# Shaping a minibinder against an HxlR-type helix-turn-helix protein

The target is a bacterial protein containing an HxlR-type helix-turn-helix domain. Its binding site combines a helical surface, a pair of strands and a proline-containing loop.

Target sequence: MKQYNIPIEATLEIIGGKWKVVILCHLTKGTKRTSELQRLIPEISVRMLTQQLRELEEDGVIIREIYKEIPPRVEYSLTDYGWSLQNVLNQLTAWGERCIDRKNTEVK

Starting binder, a helical miniprotein of 89 residues: SEIREIIEELKEILSSDPEKNLRKLASLGARLVELSGNPEAQDFFGYYVAMTGIPDFDEEGEVDVEEEEAEWRILAIRFLVEVVEKQLQ

At the outset, binder helix 2 meets target V46 and R47, helix 3 runs across the site from target S35 to I66, and helix 4 covers the target loop from K68 to P72. All structures and binding changes here are computed predictions, not laboratory measurements. Each candidate makes one replacement in the current lead, the best design so far.

## 1. F to I at position 44

Flagging F to I at position 44: it is predicted to bind far more loosely than the starting design. In helix 3, phenylalanine lies against target P71 and P72, whereas isoleucine reaches only P71. Contacts also shift elsewhere, with binder M51 leaving target I66. A flat aromatic ring probably covers the prolines better than a short, branched chain.

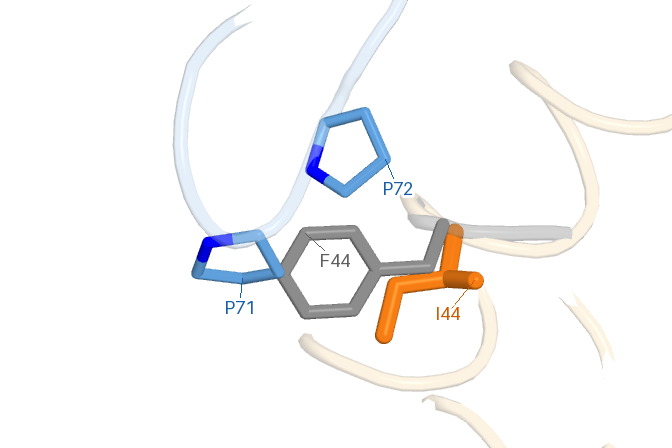
F to I at position 44 beside target P71 and P72, with the old side chain gray, the new one orange and target residues blue. Dashes in these pictures mark polar contacts in a single prediction; the text counts only contacts that most of the models share.

## 2. E to L at position 34

In the prediction, E to L at position 34 looks like a large step backward. The glutamate in helix 2 rests against target V46, but with leucine the binder cannot be placed reliably. Although valine is hydrophobic, this position may need a polar or acidic tip.

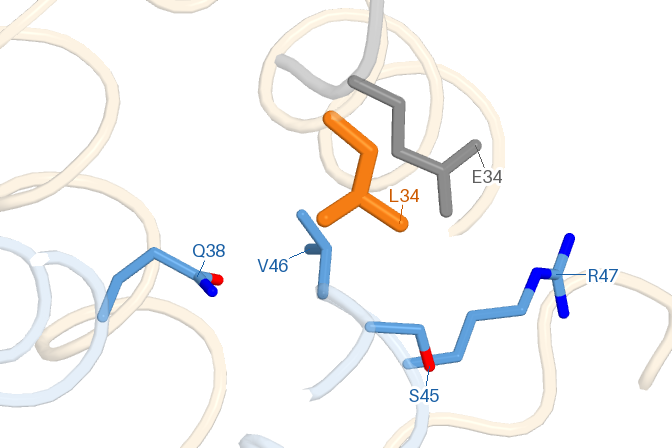
E to L at position 34, overlaid on the earlier pose, with target Q38, S45, V46 and R47.

## 3. E to D at position 68

Against this target, E to D at position 68 gives a better predicted binder than the current lead. The glutamate in helix 4 only grazes target K68, and the shorter aspartate has no consistent partner, so the contacts do not explain the gain. The replacement is carried forward.

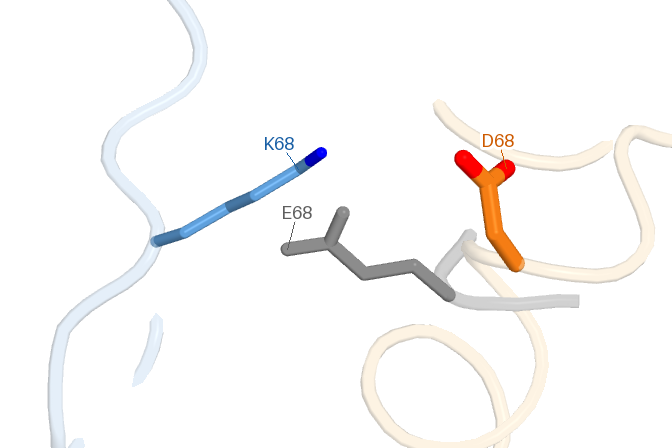
E to D at binder position 68, with target K68.

## 4. P to K at position 55

As far as predicted binding goes, P to K at position 55 is beneficial. The loop proline only brushes target T50, Q51 and R54. Lysine lies along target R54 and forms a salt bridge with target E58, while binder F57 gains contact with target T50. The benefit may come from a less constrained backbone and closer packing, and need not depend on the charge. K55 joins D68 in the current lead.

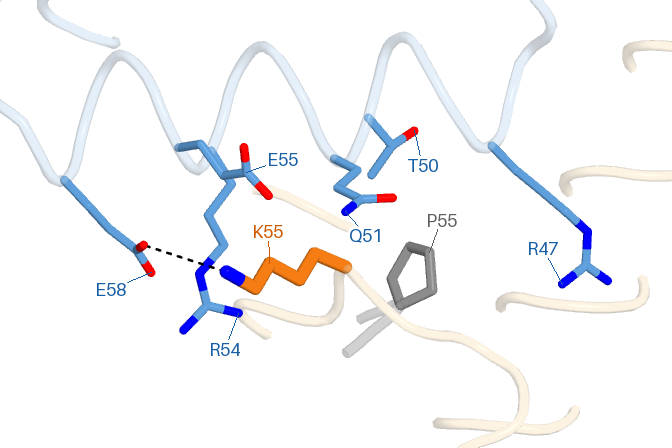
P to K at position 55, with target T50, Q51, R54 and E58.

## 5. Q to L at position 42

The computed read on Q to L at position 42: probably no real difference in affinity. Both side chains reach from helix 3 to target T34, S35 and Q38. Leucine gives up the hydrogen bond to Q38 and adds contact with target V46, so nonpolar packing may offset the polar loss. The current lead keeps Q42.

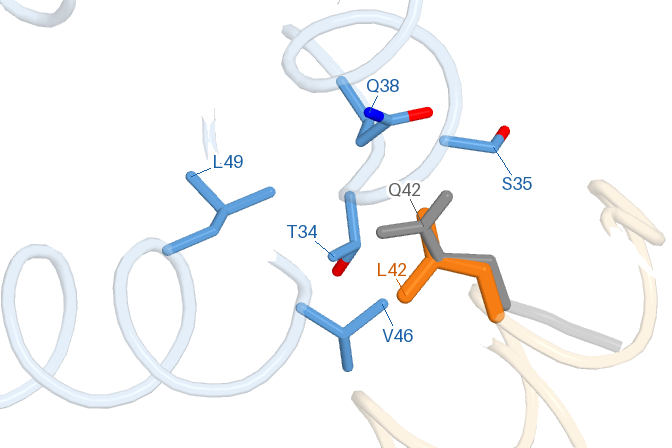
Q to L at position 42, with target T34, S35, Q38 and V46.

## 6. L to E at position 75

Flagging L to E at position 75: binding is expected to be much looser than in the current lead. Leucine in helix 4 sits against target P72, and the glutamate candidate has no trustworthy bound arrangement. A likely reason is the cost of taking a charge out of water to face a nonpolar ring.

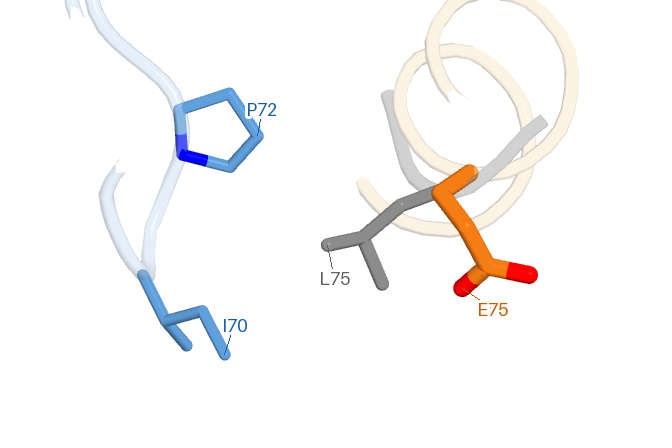
L to E at position 75, overlaid on the earlier pose, with target I70 and P72.

## 7. K to N at position 55

As modelled, K to N at position 55 looks like a wash. Asparagine preserves the loop's contact with target R54 but loses the salt bridge to target E58. This suggests that the bridge is dispensable, and that the earlier gain owes more to packing or to removing proline. K55 stays.

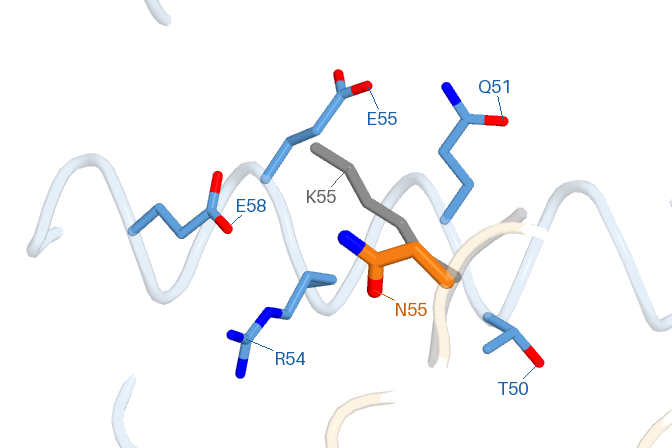
K to N at position 55, with target T50, Q51, R54 and E58.

## 8. W to L at position 72

Against this target, W to L at position 72 gives a worse predicted binder than the current lead. Tryptophan in helix 4 spans target K68, E69, I70 and P72, while leucine retains only K68. Binder L75 also slides from target P72 to I70. The broad indole seems to cover this loop in a way that leucine cannot.

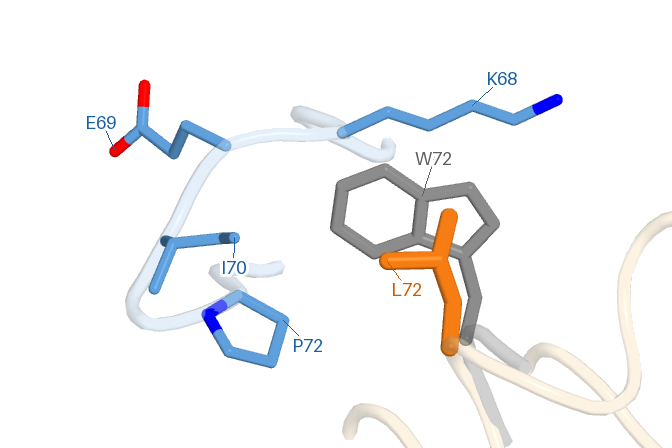
W to L at position 72, with target K68, E69, I70 and P72.

## 9. V to M at position 33

As far as predicted binding goes, V to M at position 33 is strongly detrimental. Either residue in helix 2 touches target V46, but with methionine, binder Q42 loses its contact with target T34 and its hydrogen bond to target Q38. The longer chain may nudge the neighbouring surfaces out of alignment, though those losses alone need not explain so large a drop.

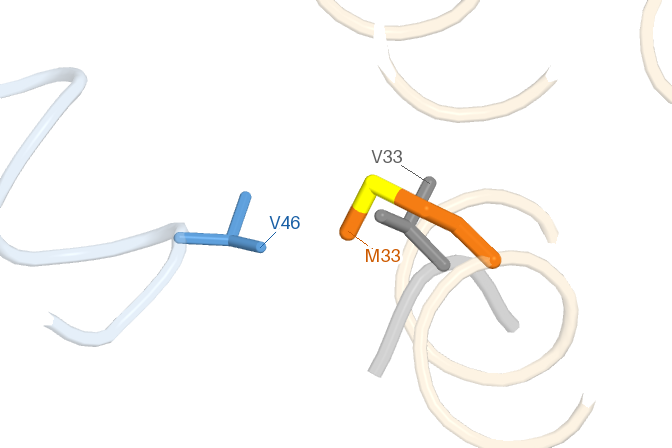
V to M at position 33, with target V46.

## 10. Y to W at position 47

The computed read on Y to W at position 47: probably a loss in affinity. Tyrosine in helix 3 nestles among target I66, P72, R73 and V74. Tryptophan keeps these, reaches target K68 and hydrogen bonds to the backbone of target Y67 and R73. Elsewhere, the binder backbone gains hydrogen bonds to target R54, while binder Q42 loses its bond to target Q38. The richer contacts do not explain the decline, although fitting the larger ring may introduce strain.

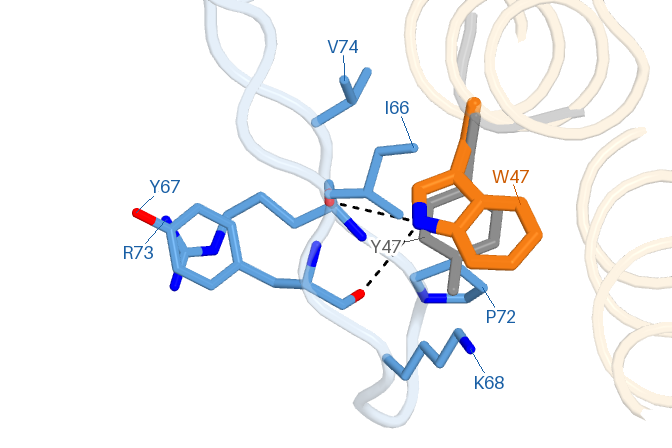
Y to W at position 47, with target I66, Y67, K68, P72, R73 and V74.

## 11. M to G at position 51

Flagging M to G at position 51: modelled binding is far looser than in the current lead. Methionine in helix 3 leans on target I66, whereas glycine merely skims target R64. Binder Q42 also parts from target S35, and binder K55 loses its salt bridge. Glycine removes hydrophobic surface and may destabilize the helix too.

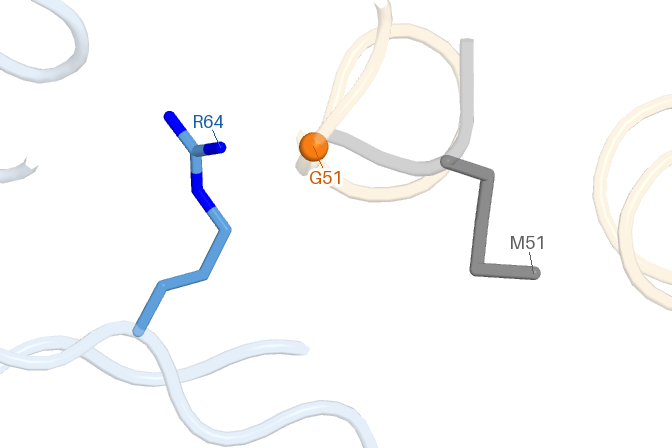
M to G at position 51, with the old binder overlaid on the new pose near target R64.

## 12. D to E at position 58

In the prediction, D to E at position 58 looks like an even trade. The loop aspartate forms a salt bridge with target R47, while glutamate finds no lasting partner. However, R47 gains a salt bridge to binder E34, contact with binder A30 and a hydrogen bond to the backbone of binder S27, which plausibly compensate. The current lead keeps D58.

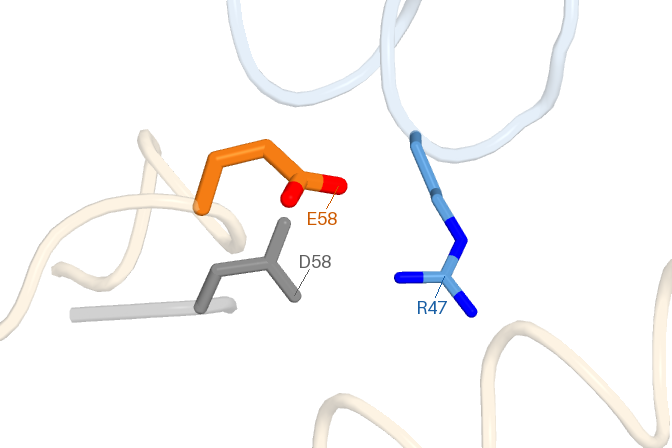
D to E at binder position 58, with target R47.

## 13. L to W at position 75

Against this target, L to W at position 75 gives a much worse predicted binder than the current lead. Leucine's contact with target P72 disappears, and tryptophan makes no stable substitute. Binder F44 also leaves target P71, and binder Q42 loses interactions with target T34 and Q38. Together with the glutamate result, this suggests that both size and nonpolar character matter here.

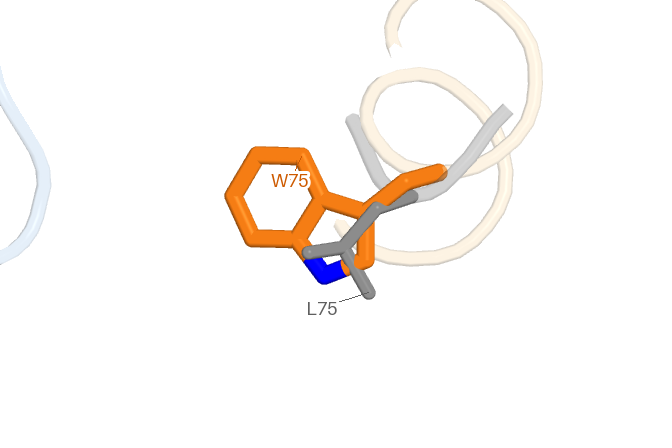
L to W at position 75, with the old binder overlaid on the new pose and no target residue near enough to draw.

## 14. M to E at position 51

As far as predicted binding goes, M to E at position 51 is severely detrimental. Methionine meets target I66, but with glutamate no dependable complex emerges. The side chains have similar reach, so the likely problem is a carboxylate facing a hydrophobic patch.

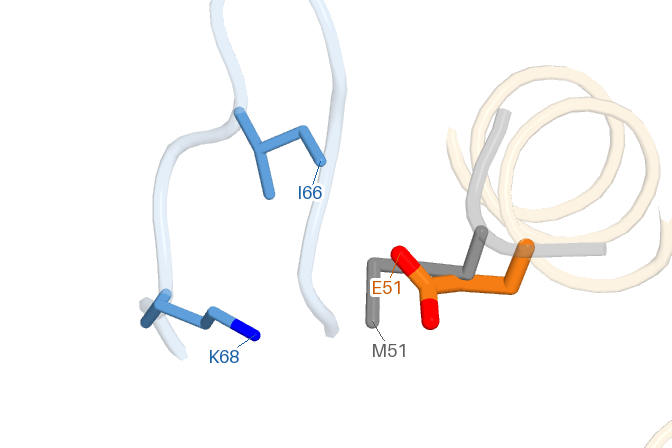
M to E at position 51, with target I66 and K68.

## 15. M to Y at position 51

The computed read on M to Y at position 51: probably a large loss in affinity. Tyrosine keeps the contact with target I66 and adds target K68, but binder L75 comes away from target P72. The rigid ring may disturb packing that flexible methionine accommodates.

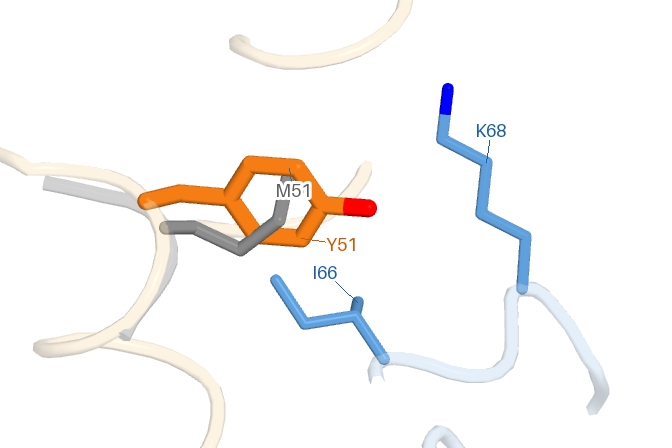
M to Y at position 51, with target I66 and K68.

## 16. I to L at position 54

Flagging I to L at position 54: it is predicted to bind more loosely than the current lead. The loop isoleucine makes only glancing contact with target T50, as leucine does with target T50 and R54. These contacts do not explain the loss, though altered branching could affect the loop's shape.

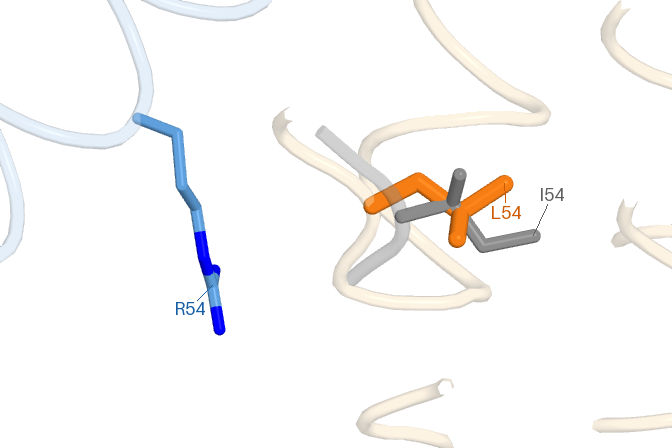
I to L at binder position 54, with target R54.

## 17. E to D at position 34

As modelled, E to D at position 34 looks like a wash. Aspartate stays against target V46, hydrogen bonds to its backbone and also touches target S45. Other contacts reshuffle, including loss of the hydrogen bond from binder Q42 to target Q38. The contrast with leucine suggests that the acidic group matters more than its exact reach. E34 stays.

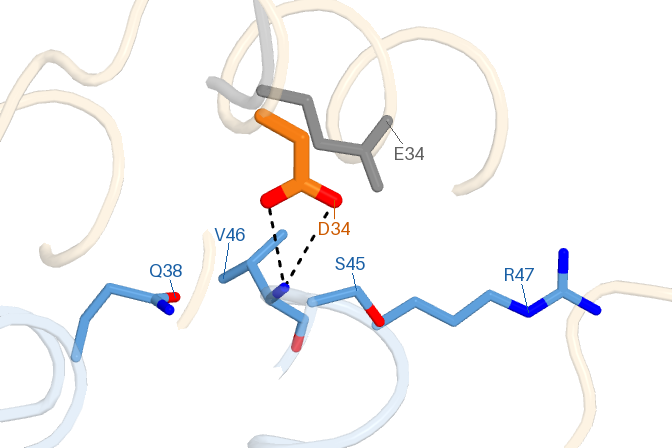
E to D at position 34, with target Q38, S45, V46 and R47.

## 18. D to W at position 43

Against this target, D to W at position 43 gives a far worse predicted binder than the current lead. Aspartate in helix 3 sits against target R33 and S35, hydrogen bonding to the S35 side chain and to the backbone of target T34 and S35. With tryptophan, the binder's placement becomes uncertain. A bulky indole probably cannot replace a compact hydrogen bond acceptor at the start of this target helix.

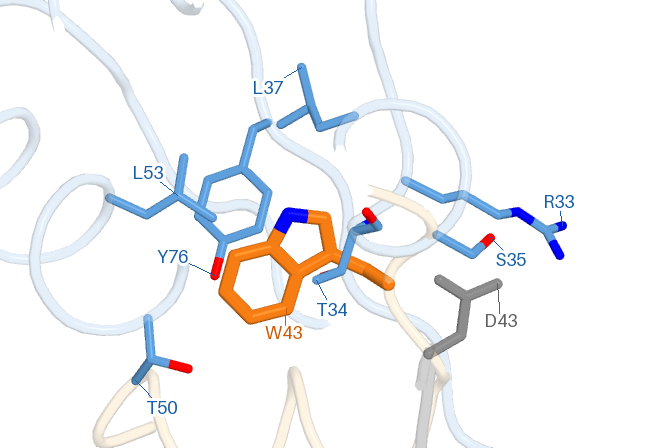
D to W at position 43, overlaid on the earlier pose, with target residues including R33, T34 and S35.

## What this target wants from a binder

The best design carries E to D at position 68 and P to K at position 55, and it is predicted to bind better than the start, with a confidently modelled interface.

Final sequence: SEIREIIEELKEILSSDPEKNLRKLASLGARLVELSGNPEAQDFFGYYVAMTGIKDFDEEGEVDVEEDEAEWRILAIRFLVEVVEKQLQ

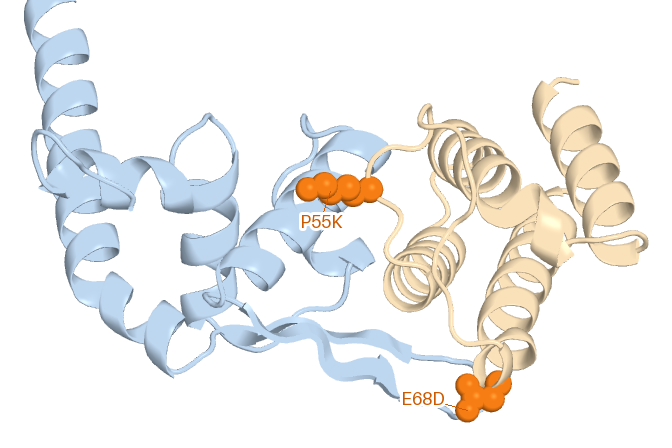
The final complex, with the target pale blue, the binder pale orange and the replaced side chains K55 and D68 as orange spheres.

Over the target's strands and proline-containing loop, the predictions favor closely fitted hydrophobic side chains. The binder supplies aromatic F44, Y47 and W72, flexible M51 against target I66, and medium-sized L75 against target P72. Across the site, they favor compact valine at binder position 33 and aspartate at 43, whose carboxylate suits the backbone of target T34 and S35.

There is more freedom at other binder positions: either acidic residue serves at 34 and 58, and glutamine or leucine at 42. Position 55 favors lysine over proline, with asparagine comparable to lysine. Aspartate at 68 and isoleucine at 54 are preferred for reasons the contacts leave open.

The predictions argue against an acidic residue at binder position 51 or 75, leucine at 34, smaller side chains at 44, 51 or 72, and extra bulk at 33, 43, 47, 51 or 75. They favor preserving the fit of these positions, even when a larger residue would touch more of the target.